# Side-chain replacements in a minibinder against an SRPBCC domain protein

The target was an SRPBCC domain-containing protein from Alphaproteobacteria, possibly a single domain of the full protein.

Target sequence: MDEFDRQMWRVVIAAPIETVWNILVQTDEVLPFLFGATCQTEDGLHVGKPMRMVSKDGKHVIAYGEVLEFSPPHRFSHAINFAMVSDEPPARTTYELVEVAGGTELTLTSQALAGTKTAKMSKSGQYIVDNLKAVVETGRPTFGGRMMLRMSPIMSLMTPRRCRVADWPLSRVPLAGGGTMA

Starting binder sequence: MRDDDDDDDDEERRRREDRDRFLEQMVIFFELFMDYMKEELIESALKFMRRNGINNEAAIKKVVKFIDEIMKEMSRVFVRVLKEIVEFDFD

The site was mostly helical. It combined a methionine-rich surface (M84, M121, M147, M148, M151, M155, M158) with charged residues (K117, K120, K123, D130, R162) and the T142–G145 segment. The 91-residue binder faced it mainly through helix 1.

All structures and outcomes were computed, and no binding was measured. Each mutant was made from, and compared with, the best design so far, called the baseline.

## M26L/L32V/Y36V

On helix 1, M26 lay against target M148 and M151, L32 against target M84, V85, K117 and M121, and Y36 against target P160 and R162. Replacing them gave a predicted gain, and the mutant became the baseline.

L26 touched target M148, V32 met K117, K120 and M121, and V36 met K117. Binder D35 took over E31's salt bridge to target K120, and binder E40 paired with target R162. Smaller side chains may have let these acids approach, although no replacement could be credited individually.

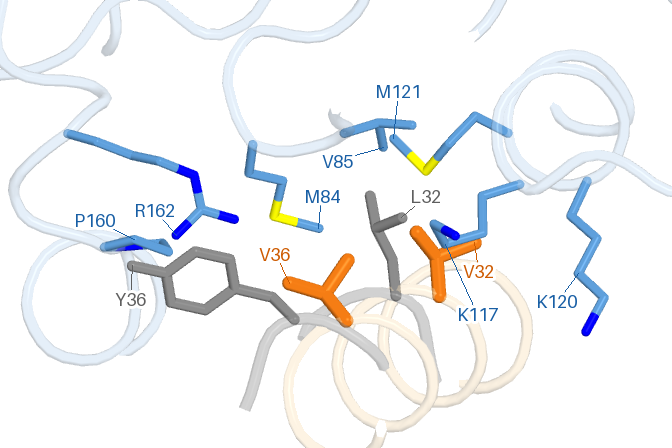
L32V and Y36V near target M84, K117, K120, M121 and R162, with old side chains gray, new ones orange and target residues blue. Only one of the repeated predictions is pictured each time, with dashes for its possible hydrogen bonds; the discussion ignores those that don't recur across predictions.

## D89L

Binder D89, on helix 2, had no stable contact with the target. Leucine brought a predicted gain and was carried forward. It only grazed target F143, so the contacts explained little; removing a charge beside a nonpolar patch may have helped.

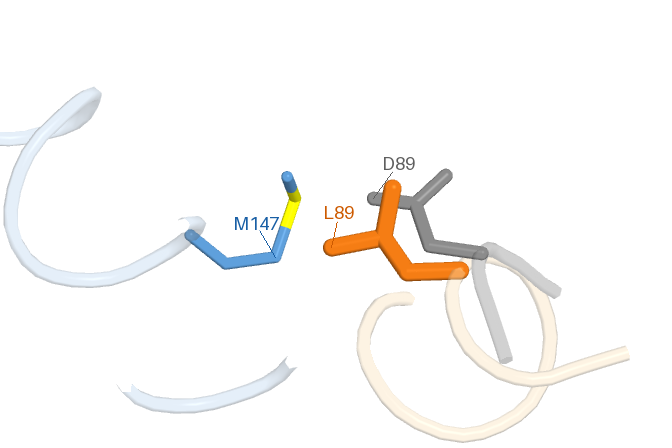
D89L with target M147.

## D35A/I60K/M71F

Binder D35 touched target K117 and paired with K120, while I60 and M71 on helix 2 had no lasting target contacts. Predicted binding was essentially unchanged, and the baseline stood. A35 still touched K117, and K60 and F71 stayed off the target. Binder E31 resumed the bridge to K120, perhaps compensating for the missing aspartate.

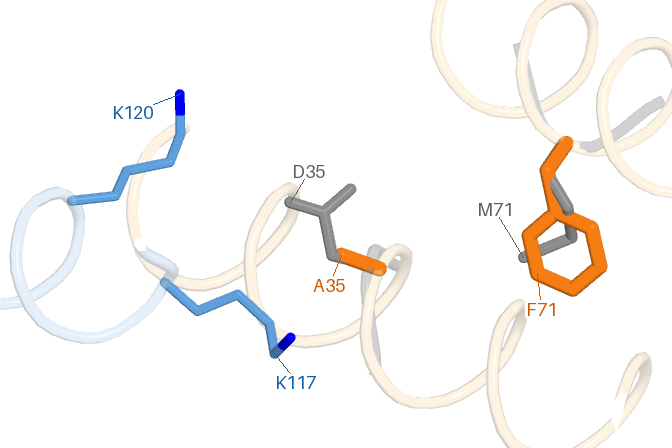
D35A and M71F with target K117 and K120.

## E39D

Binder E39, on helix 1, formed a salt bridge with target K117. Shortening it produced neither gain nor loss in the prediction, and the baseline kept glutamate. D39 made the same bridge, probably because the flexible lysine could reach either acid.

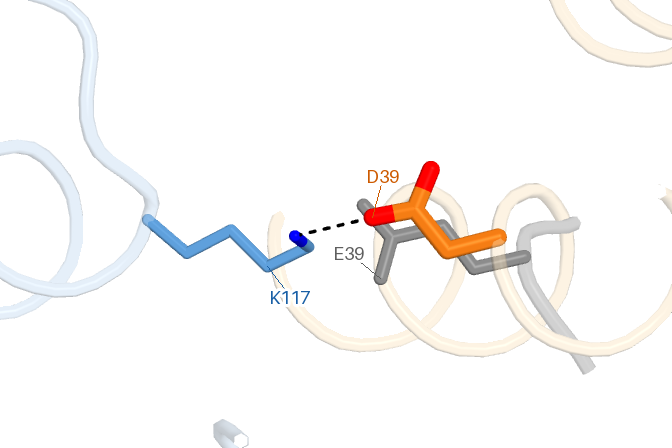
E39D with target K117.

## L89I

The binder's L89 only brushed target F143. Its isomer left the prediction level and was not adopted. I89 rested against target F143 and M147, so fuller contact here brought no evident benefit.

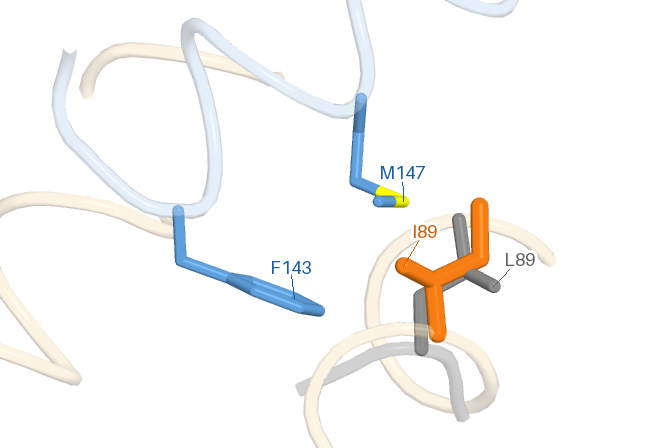
L89I with target F143 and M147.

## R21Q/F22M/F90A

Binder R21 lay along target Q126 and Y127 and paired with D130. Its neighbor F22 covered target G144, M147, M148 and M151, and F90 on helix 2 touched target F143 and G144. The mutant showed a predicted loss and was set aside.

Q21 kept Y127 but held D130 by only a hydrogen bond, M22 missed M151, and A90 touched F143 and M147. Binder D18 also lost its hydrogen bonds to target T142 and G144, and binder R15 came near the like-charged target R146. Losing a charge pair and aromatic bulk together probably loosened this end of the interface.

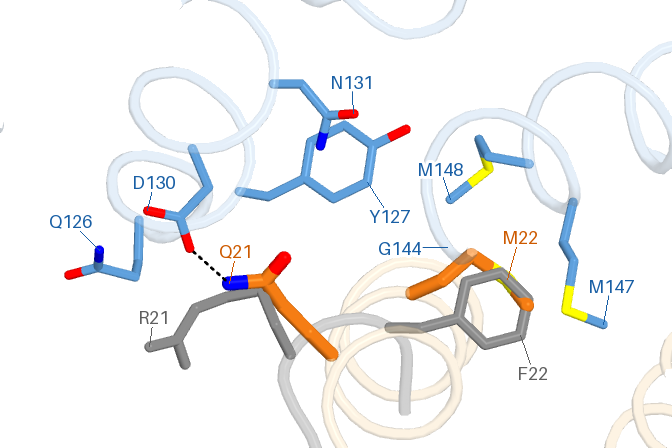
F22M and R21Q with target Y127, D130, G144, M147 and M148.

## D18K/R21K/F90Y

On helix 1, D18 hydrogen-bonded to target T142 and the backbone of F143 and G144. Binder R21 engaged target Q126, Y127 and D130, and F90 lay on target F143 and G144. A large predicted loss followed, leaving the baseline in place.

K18 found no stable partner, K21 retained only the D130 bridge, and Y90 only F143. Lysine cannot accept hydrogen bonds from backbone amides as aspartate can, which made D18K a plausible, though unisolated, cause.

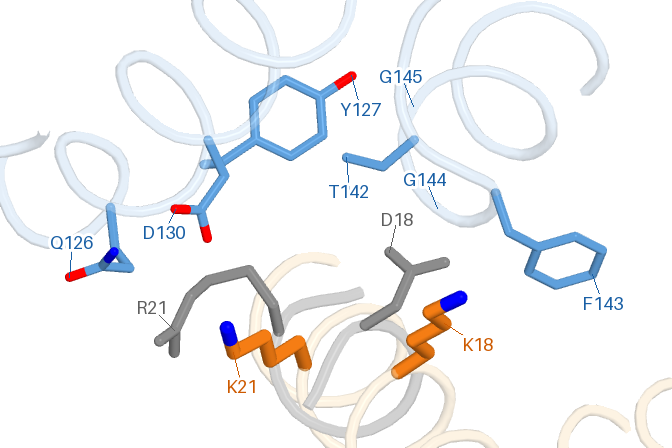
R21K and D18K with target Q126, Y127, D130 and T142–G145.

## E43R/I54Q/E84K

Binder E43 (helix 1), I54 (loop) and E84 (helix 2) all lacked steady target contacts. The prediction hardly moved, and none of the replacements was kept. The new residues also stayed clear of the target, which probably explained why even charge reversals were tolerated.

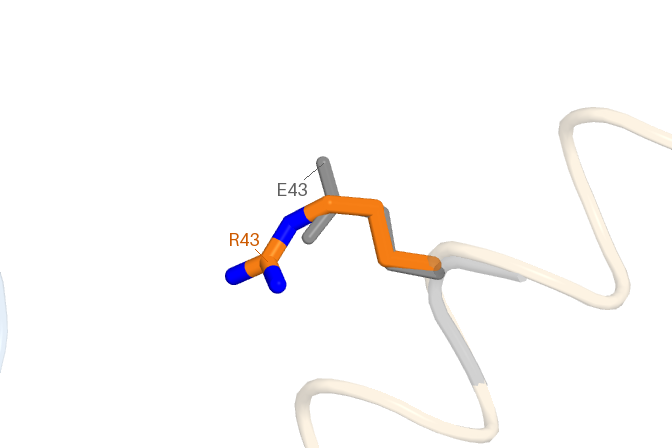
E43R, with no target residue close enough to draw.

## F29K/F33L/L89M

On helix 1, F29 sat against target F35, M121, M148 and M155, and F33 against target M84 and M158. Binder L89 skimmed target F143. No clear gain or loss was predicted, and the baseline was retained.

K29 kept all its predecessor's partners except M148, L33 touched target M158 and P160, and M89 touched target M147. Lysine's hydrocarbon stem apparently supplied much of the ring's packing.

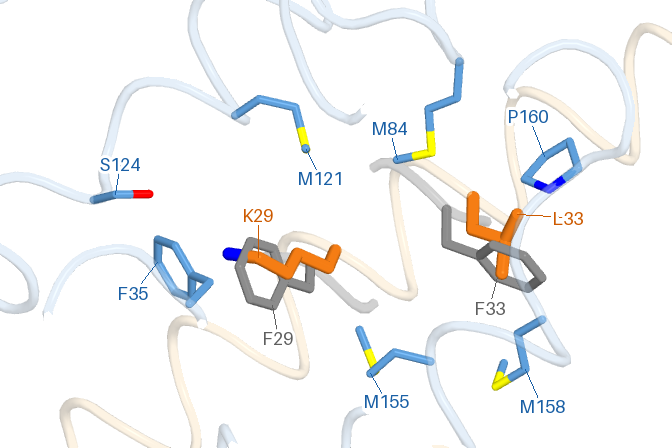
F29K and F33L with target F35, M84, M121, M155, M158 and P160.

## I54Q

The binder's loop residue I54 did not engage the target. Replaced alone, it left predicted binding about the same, and isoleucine stayed. Q54 likewise found no partner, consistent with a position outside the interface.

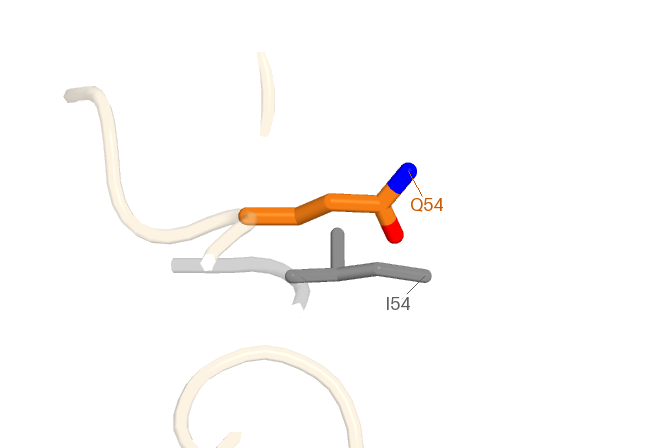
I54Q, with no target residue within drawing range.

## F29R/D35E/E40D

Binder F29 contacted target F35, M121, M148 and M155. Further along helix 1, D35 touched target K117 and paired with K120, and E40 paired with target R162. The outcome was a predicted tie, so the baseline held.

R29 gave up M148 but hydrogen-bonded to target S124. E35 kept K117 without the K120 bridge, and D40 still paired with R162. The added polar contact may have offset what was lost.

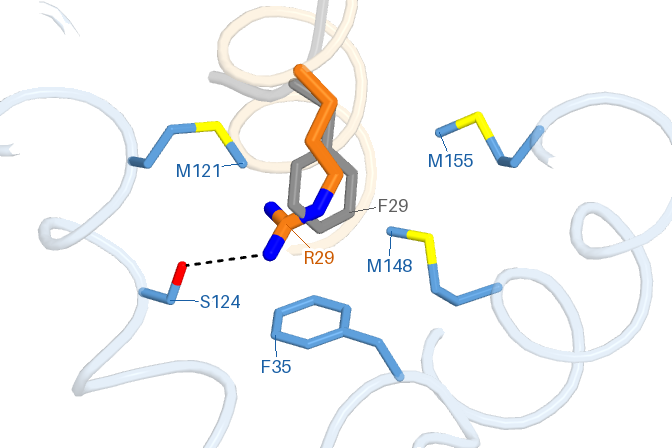
F29R with target F35, M121, S124, M148 and M155.

## E43R

Binder E43 had no persistent target partner. Reversing its charge alone made no appreciable predicted difference, and the baseline was unaltered. R43 formed no steady contact either, suggesting that it lay beyond the site.

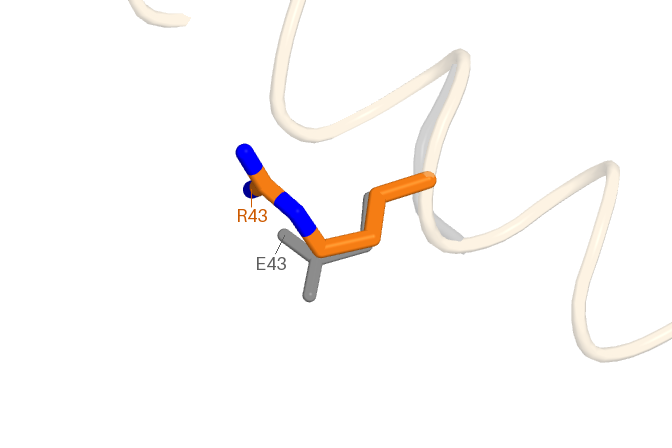
E43R, without any target residue near enough to show.

## R21F/F29R/L89S

Binder R21 engaged target Q126, Y127 and D130, F29 lay among target F35, M121, M148 and M155, and L89 lightly touched target F143. This combination suffered a large predicted loss and was dropped.

F21 kept only Q126, R29 only F35 and M155, and S89 touched nothing steadily. Because F29R had been tolerated in other company, the missing D130 bridge and the polar residue at 89 were the likelier causes.

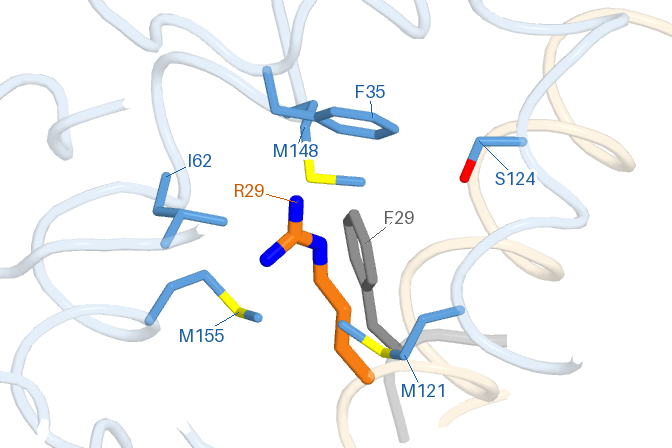
F29R with target F35, M121, S124, M148 and M155.

## D18M

Binder D18 made hydrogen bonds to target T142 and the F143–G144 backbone. Methionine caused a predicted loss and was not retained. M18 merely leaned on T142, and binder R21 slipped off target Y127. This isolated replacement suggested that nonpolar contact could not substitute for the carboxylate's hydrogen bonds.

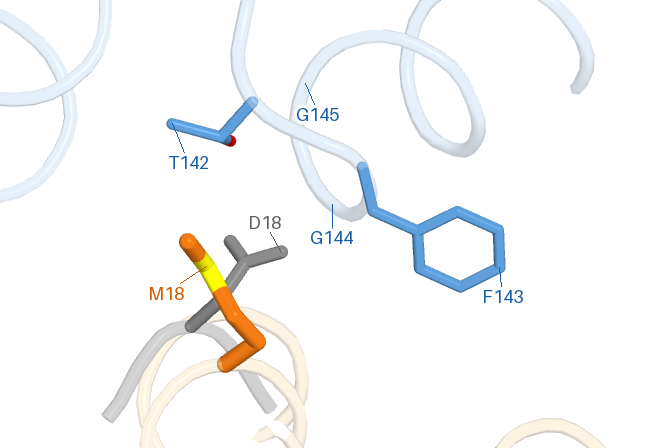
D18M with target T142, F143, G144 and G145.

## R21L/L26N/V32H

Binder R21 contacted target Q126, Y127 and D130, L26 touched target M148 and M151, and V32 touched target K120 and M121. The predicted loss was large, and the baseline remained.

The mutant could not be placed reliably on the target, so its contacts were unknown. Removing the salt bridge while putting polar groups against methionines offered a chemical explanation, but the effects could not be separated.

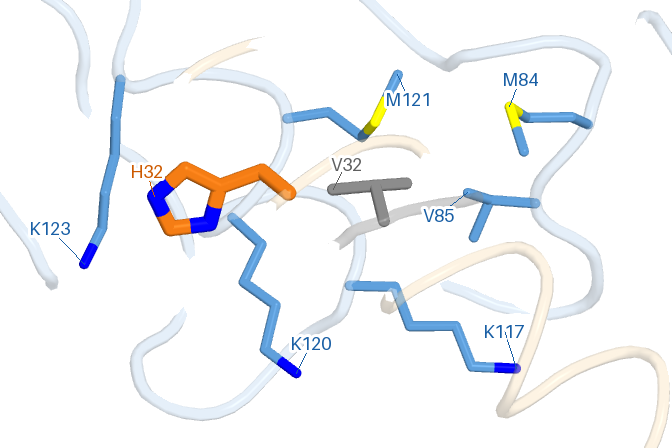
V32H with target M84, V85, K117, K120, M121 and K123.

## Q25F

Binder Q25, on helix 1, nestled among target F35, S124, Y127 and M148 and hydrogen-bonded to S124. Phenylalanine led to a predicted loss and was discarded.

F25 kept only F35 and M148. Nearby, binder R21 lost target Y127, binder I28 lost target K123, and binder F29 lost target F35. The ring could not make the hydrogen bond and probably crowded its neighbors.

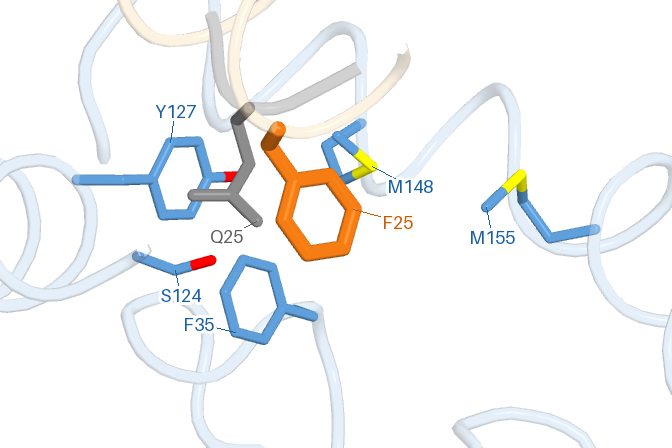
Q25F with target F35, S124, Y127, M148 and M155.

## F33W/E39Y/F90L

Binder F33 rested on target M84 and M158, E39 paired with target K117, and F90 touched target F143 and G144. These replacements incurred a large predicted loss and were not carried forward.

W33 left M84 but touched M158 and hydrogen-bonded to its backbone. Y39 had no stable partner, and L90 exchanged G144 for target M147. Binder D18 also lost its bond to target T142. Weakening both ends of the interface may have outweighed the new hydrogen bond.

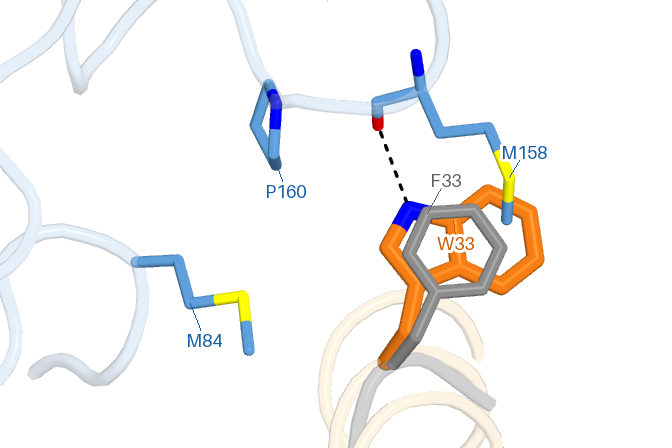
F33W with target M84, M158 and P160.

## The final design

The best design carried M26L/L32V/Y36V/D89L. It showed a large predicted gain over the start, with a confidently modelled interface.

Final binder sequence: MRDDDDDDDDEERRRREDRDRFLEQLVIFFEVFMDVMKEELIESALKFMRRNGINNEAAIKKVVKFIDEIMKEMSRVFVRVLKEIVEFLFD

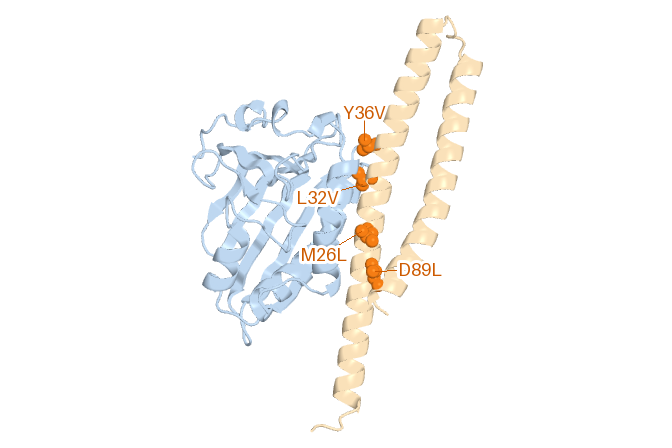
The final complex, with the target pale blue, the binder pale orange and side chains differing from the start as orange spheres.

## What the target wanted from a binder

The predictions favored polar anchors on helix 1: aspartate at 18 for target T142–G144, and glutamine at 25 for target S124, each supported by a single replacement. Arginine at 21, facing target Y127 and D130, and phenylalanines at 22 and 90, near target G144, also appeared important, though they were changed only in combinations.

The methionine-rich surface suited the binder's nonpolar F22, L26, I28, V32, F33 and V36, while position 29 accepted phenylalanine or a long basic side chain. Position 89 favored a nonpolar residue over aspartate. Acids at binder 31 or 35, 39 and 40 complemented target K120, K117 and R162, respectively, with latitude in length at 39 and 40.

The predictions disfavored lysine or methionine at binder 18 and phenylalanine at 25. Less certainly, they argued against nonpolar residues at 21, polar ones at 26, 32 or 89, and removing the acid at 39. Replacements at binder 43, 54, 60, 71 and 84, outside the interface, offered no predicted gain.